User: How does a binder grip a surface crowded with carboxylates, which are costly to strip of water, with only a few nonpolar side chains among them? That is the problem at this largely helical site on the barnase inhibitor from Emticicia.

Target sequence: MPNFLITNNLALPENYSIVELDGNKTQTLRGFYEEIADALAFPEEFGFTLDELDEMLSDLSWLEDEKIVLYISPSDVFIEKERNPEKTGTLLNLLDAICEDWRWADDEEDLPKKELIFAFSESARIKELLTKQEITFRSE

Starting minibinder, 92 residues: SNTPAELIAAKAARLTKGEEQEMLKRKKELRGQIKETNKQMKVVRKQLADARADKSLGKKDKAAEVAKLEDKFLALLNIYFALRRQLHAVVA

Advisor: Every structure and binding outcome here is a computed prediction, with no experimental measurement behind it. In the starting model, Arg45, Leu48 and Arg52 of binder helix 2, with Phe73 of helix 3, face an acidic target cluster: Asp51, Glu52, Asp54 and Glu55. Further along helix 3, Leu77, Tyr80, Phe81 and Arg84 meet target Leu50 and the stretch from Thr90 to Asp101. Each trial is compared with the parent, the best design so far.

User: What does Arg45→Trp do to the binder's affinity?

Advisor: It sharply lowers predicted affinity. Arg45 forms a salt bridge with target Asp54 and lies against Asp51 and Glu55. With tryptophan, no reliable binding arrangement emerges. A bulky, largely nonpolar ring probably fits poorly among these carboxylates.

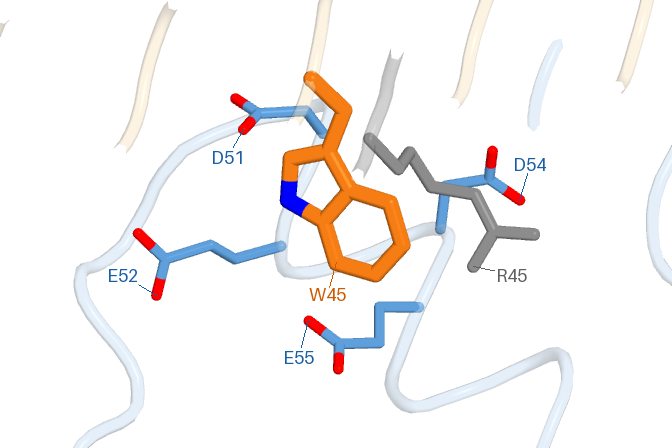
Arg45→Trp, with the old side chain in gray, the new one in orange, and target Asp51, Glu52, Asp54 and Glu55 in blue. Here and below, any dashes link polar atoms that lie close in one sampled model; the discussion ignores those that don't recur across predictions.

User: Does Tyr80→Phe tend to improve or spoil binding?

Advisor: It spoils predicted binding badly. Tyr80 rests on target Ala97 and hydrogen-bonds to Asp101. Phenylalanine lacks only the hydroxyl, yet the binder's placement becomes uncertain, suggesting that Asp101 needs a polar partner here.

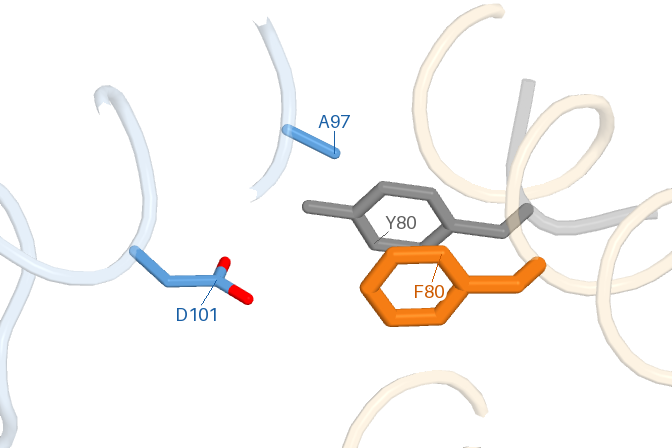
Tyr80→Phe beside target Ala97 and Asp101.

User: Is Arg52→Lys predicted to strengthen or weaken binding?

Advisor: It is predicted to weaken it greatly. Binder Arg52 makes salt bridges to both target Asp51 and Glu52, while the lysine variant has no dependable docking. Charge alone seems insufficient: arginine's broad guanidinium group can span two carboxylates more readily than a single amine.

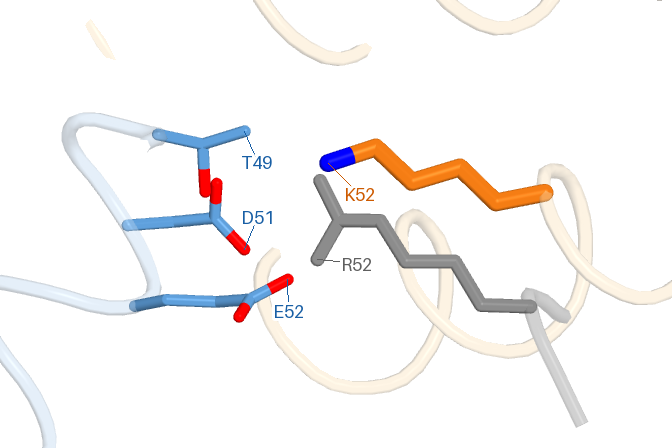
Arg52→Lys near target Thr49, Asp51 and Glu52.

User: Would you keep Arg84→Trp/Arg85→Gly or drop it?

Advisor: Drop it; predicted binding suffers. Trp84 retains arginine's contact with target Glu100 and adds Trp104, while binder position 85 has no consistent partner before or after. The contacts don't explain the loss. Glycine may destabilize helix 3, but this trial alone cannot separate the substitutions.

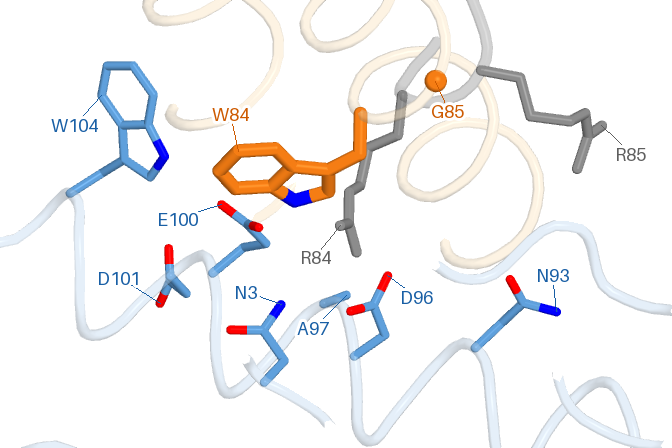
Arg84→Trp/Arg85→Gly, with target residues including Glu100 and Trp104.

User: Predict the effect of Tyr80→Phe/Phe81→Trp on complex formation.

Advisor: Complex formation is predicted to be strongly disfavoured. In the parent, Tyr80 bonds to target Asp101 and Phe81 lies on Thr90, Asn93 and Leu94; the variant cannot be placed reliably. Tyr80→Phe is very damaging alone, so tryptophan's share is unknown.

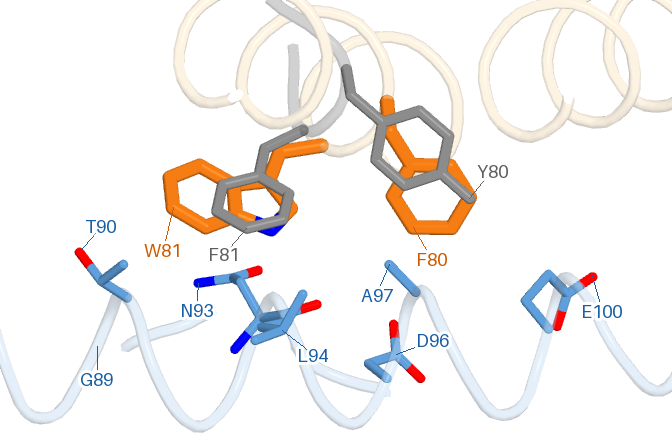
Tyr80→Phe/Phe81→Trp near target Thr90, Asn93, Leu94 and Ala97.

User: If we swap in Leu74→Ile, does the binder hold on any differently?

Advisor: Not really; its predicted hold is about the same. Leu74 grazes target Thr90, whereas isoleucine grazes Leu50. Binder Leu77 loses target Leu50 and binder Phe81 loses Thr90, apparently at little cost. The parent stays.

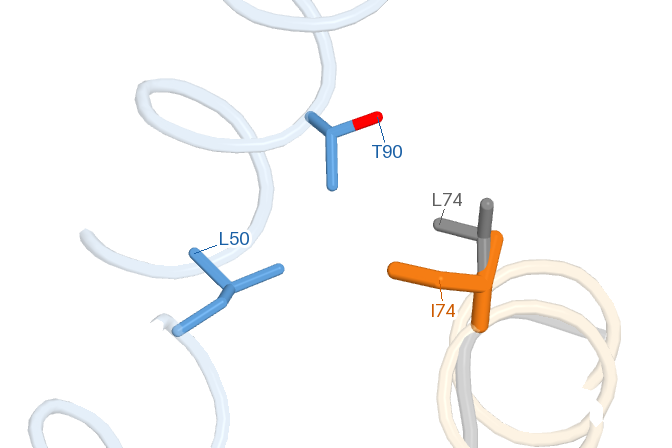
Leu74→Ile with target Leu50 and Thr90.

User: What does Arg45→His do to affinity?

Advisor: Nothing meaningful; predicted affinity holds steady, and the parent keeps arginine. Histidine gives up the salt bridge to target Asp54, but hydrogen-bonds to Asp51 and contacts Glu52 and Glu55. That bridge therefore seems dispensable when a compact polar ring supplies other interactions.

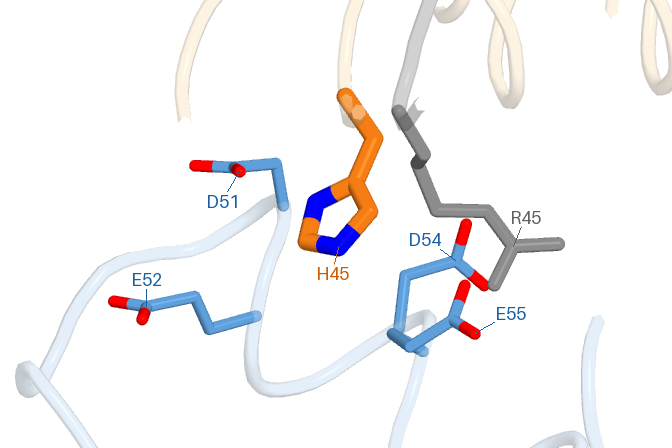
Arg45→His among target Asp51, Glu52, Asp54 and Glu55.

User: Does Phe81→Leu tend to help or harm binding?

Advisor: It tends to harm it in the prediction. Phenylalanine covers target Thr90, Asn93 and Leu94; leucine keeps only Asn93 of these and picks up Ala97. Its branched shape may suit this patch less well.

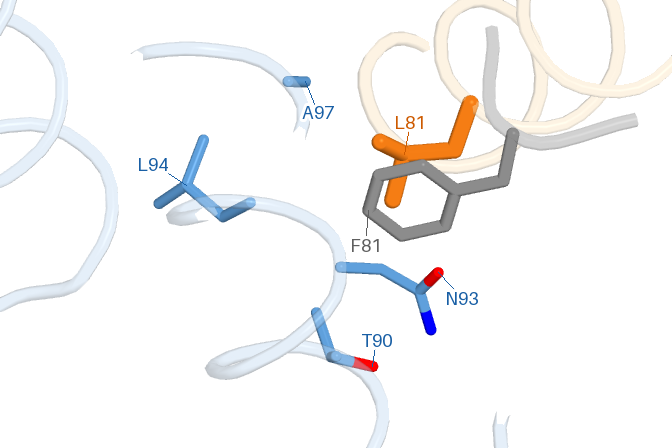
Phe81→Leu beside target Thr90, Asn93, Leu94 and Ala97.

User: Is Leu77→Val expected to strengthen or weaken binding?

Advisor: It is expected to weaken it. Leu77 reaches target Leu50, while valine meets Thr90, which binder Phe81 no longer touches. A new salt bridge from binder Arg84 to target Glu100 doesn't compensate. Valine's shorter reach and lower helix propensity are plausible causes.

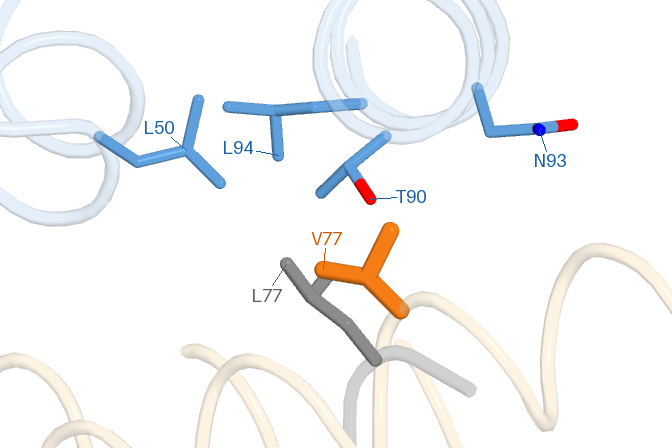
Leu77→Val with target Leu50, Thr90, Asn93 and Leu94.

User: Would you keep or drop Asn38→His?

Advisor: Drop it; modelled binding declines. Both side chains, on binder helix 2, only brush target Asp101, so the contacts offer no clear explanation.

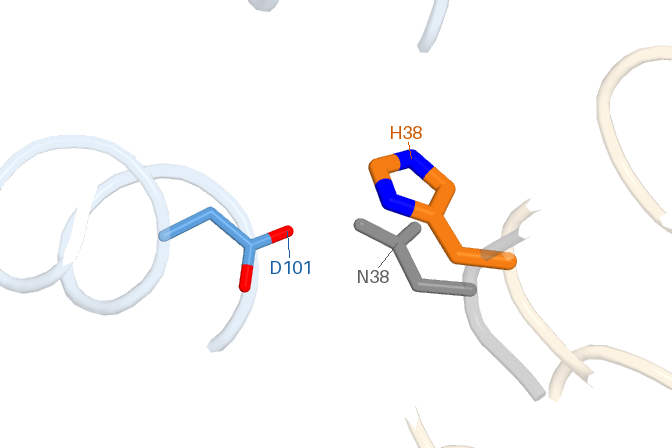
Asn38→His near target Asp101.

User: What do you predict for complex formation with Leu77→Phe?

Advisor: It is predicted to be much less favourable. Leucine sits against target Leu50, but phenylalanine yields no trustworthy complex. Together with the valine result, this suggests a snug space that suits leucine better than either a smaller or a larger hydrophobic group.

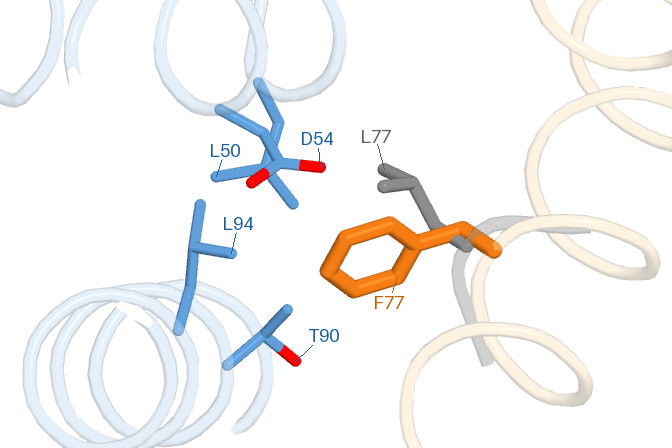
Leu77→Phe, with the old binder laid onto the new pose, near target Leu50, Asp54, Thr90 and Leu94.

User: With Phe73→Lys/Arg84→Gly, does the binder hold on differently?

Advisor: Yes, it is predicted to lose much of its hold. The parent's Phe73 lies across target Asp51 and Asp54, and its Arg84 meets Glu100; the variant's docking is unresolved. Lost packing or a helix loosened by glycine could be responsible, and neither substitution is isolated.

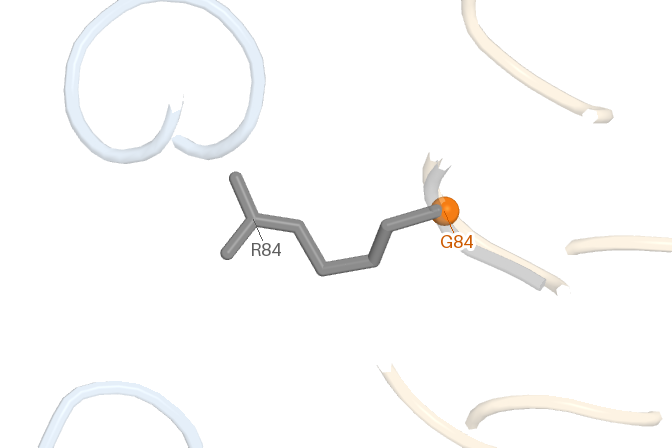
Arg84→Gly, with the old binder laid onto the new pose and no target residue close enough to draw.

User: What does Leu74→Thr do to affinity?

Advisor: It lowers computed affinity steeply. The side chain's glancing contact shifts from target Thr90 to Leu50, and binder Leu77 loses Leu50. The tolerated isoleucine shows these changes too, so they don't explain the drop. Position 74 may need a hydrophobic side chain to support local packing.

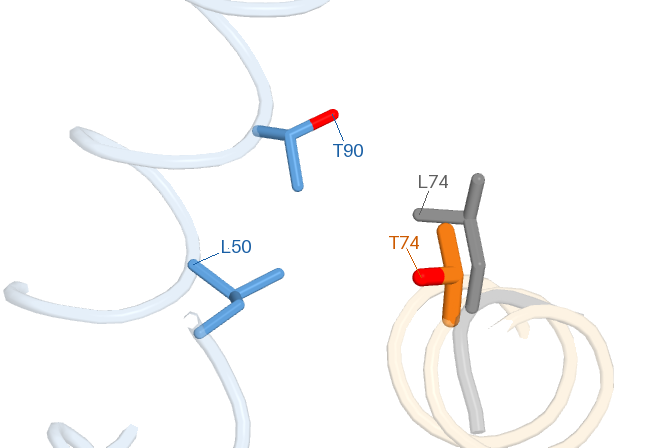
Leu74→Thr beside target Leu50 and Thr90.

User: Is Arg52→Ala/Glu70→Asp likely to improve or spoil binding?

Advisor: It is predicted to spoil it severely, leaving no convincing bound arrangement. Alanine cannot replace arginine's bridges to target Asp51 and Glu52, while aspartate preserves the negative charge that binder Glu70 holds near Asp51. The Arg52→Lys result makes arginine's loss the likelier cause, though the two substitutions aren't separated.

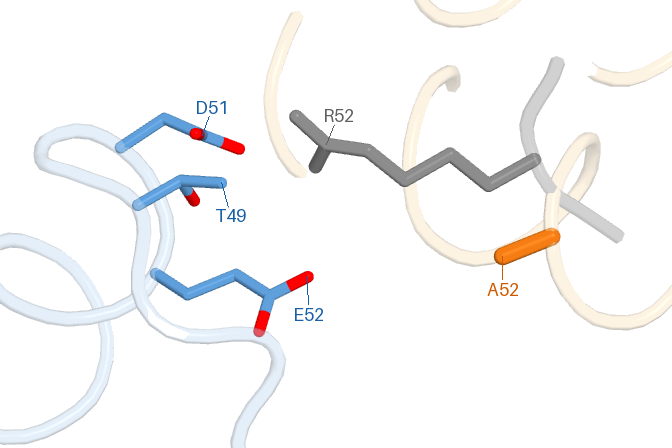
Arg52→Ala near target Thr49, Asp51 and Glu52.

User: Is Arg84→Trp alone predicted to strengthen or weaken binding?

Advisor: It is predicted to strengthen it, and this variant becomes the parent. Where arginine touches only target Glu100, tryptophan spreads over Ala97, Glu100, Asp101 and Trp104. Binder Arg31 also gains a hydrogen bond to the backbone of target Trp104. The broad ring probably fills this surface better, and the comparison points to Arg85→Gly as the liability in the earlier pair.

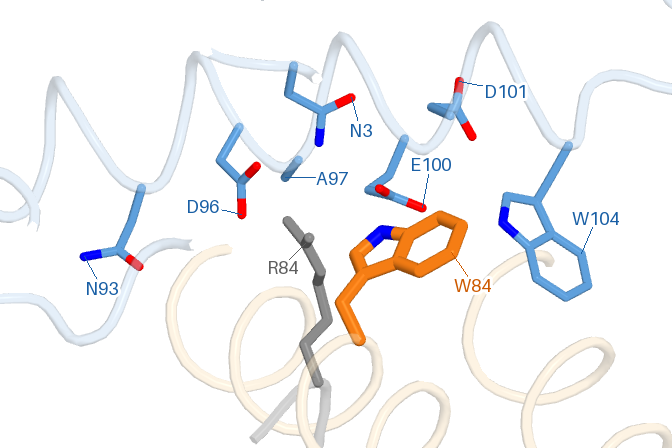
Arg84→Trp with target residues including Ala97, Glu100, Asp101 and Trp104.

User: Would you keep Tyr80→Lys or drop it?

Advisor: Keep it; predicted binding improves greatly, so it joins Trp84 in the parent. Lysine preserves the contact with target Ala97 and replaces tyrosine's hydrogen bond to Asp101 with a salt bridge. Binder Leu77 also gains target Leu94. Considering phenylalanine too, the aromatic ring seems less important than a partner for Asp101, ideally a charged one.

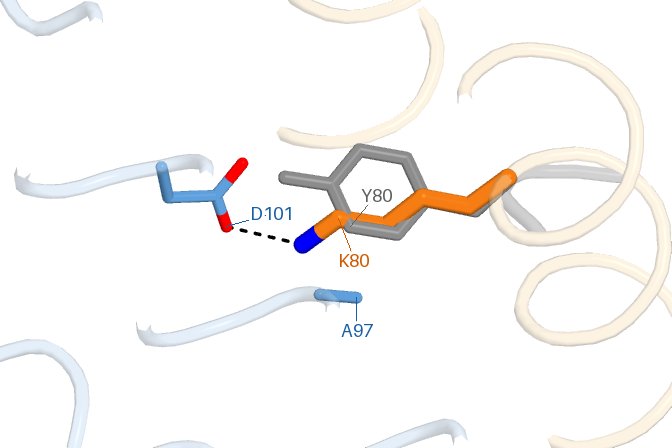
Tyr80→Lys beside target Ala97 and Asp101.

User: Predict how Arg45→Trp/Phe73→Arg affects complex formation.

Advisor: It is predicted to be heavily disfavoured, so the parent stands. Both original residues contact target Asp51 and Asp54, and without them the binder finds no well-defined position. Arg45→Trp, very harmful in the starting design, may be enough to explain this; arginine at 73 cannot be judged separately.

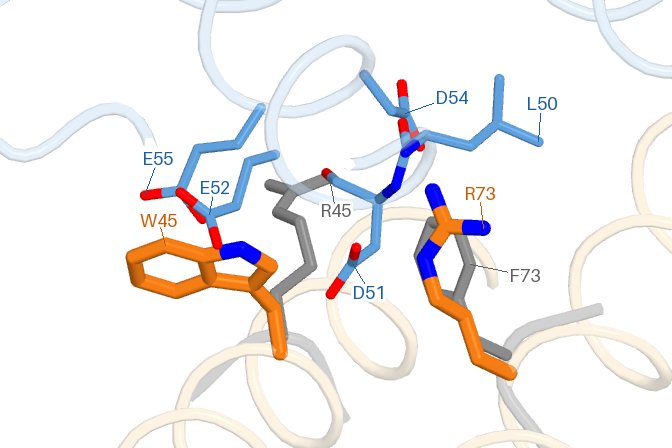
Arg45→Trp/Phe73→Arg with target Leu50, Asp51, Glu52, Asp54 and Glu55.

User: If we swap in Lys27→Val/Phe81→Met, does the binder's hold change?

Advisor: Yes, it is predicted to hold on better, and both substitutions are carried forward. On helix 2, Lys27 has no regular partner, while valine lightly touches target Trp104. Phe81 in this parent contacts target Asn93, Leu94 and Ala97; methionine keeps only Asn93, and binder Leu77 loses target Leu50. However, binder Pro4, Ile8 and Lys35 gain target Arg103, Trp104 and Glu109, respectively. The wider footprint may outweigh the losses, but neither substitution can take sole credit.

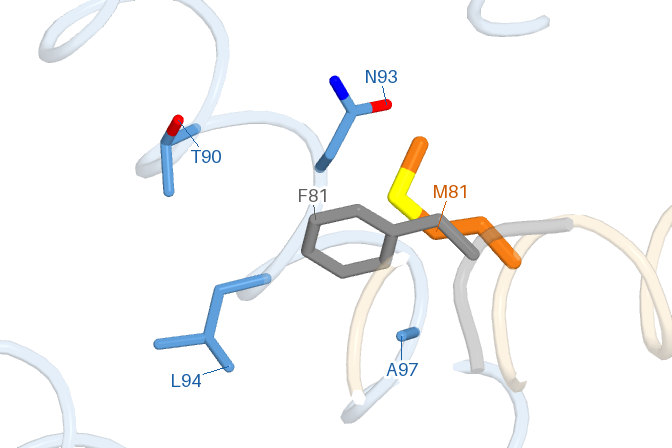
Phe81→Met near target Thr90, Asn93, Leu94 and Ala97.

User: Which design ranks best overall?

Advisor: The one carrying Lys27→Val/Tyr80→Lys/Phe81→Met/Arg84→Trp. It is predicted to bind far better than the start, with a confidently modelled interface.

Its sequence: SNTPAELIAAKAARLTKGEEQEMLKRVKELRGQIKETNKQMKVVRKQLADARADKSLGKKDKAAEVAKLEDKFLALLNIKMALWRQLHAVVA

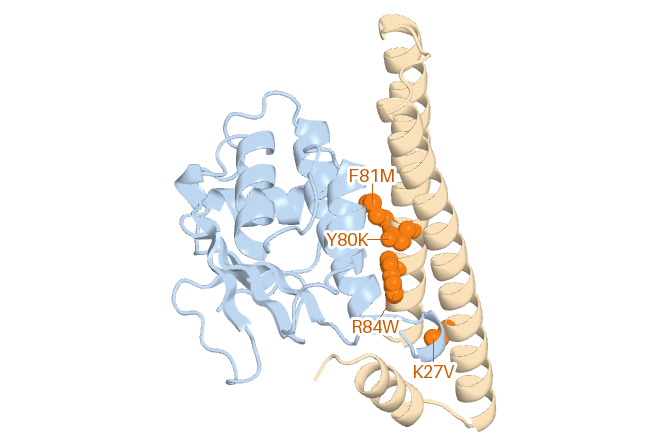
The whole final complex, with the target pale blue, the binder pale orange, and the side chains that differ from the start as orange spheres.

User: What does this target want from a binder?

Advisor: The predictions favour well-placed polar and positive groups around closely fitted hydrophobic ones. At the acidic cluster, they favour arginine at binder position 52, bridging target Asp51 and Glu52, and arginine or histidine at 45. Binder Leu48 and Phe73 pack alongside, though neither is tested alone.

In the middle, they favour leucine at binder position 77 and leucine or isoleucine at 74. At 81, phenylalanine outranks leucine, and methionine is supported only in company with Val27.

At the other end, the clearest predicted gains come from lysine at 80, paired with target Asp101, and tryptophan at 84, lying against Ala97, Glu100 and Trp104. The best model extends this region, with binder Pro4, Ile8, Arg31 and Leu87 around target Trp104, and salt bridges from binder Arg31 and Lys35 to the acidic residues just beyond it.

The predictions argue against large aromatics at binder positions 45 and 77, lysine at 52, valine at 77, threonine at 74, and a purely nonpolar ring at 80. They also disfavour histidine at 38 and, by inference, glycine at 85, so even positions with little target contact need care.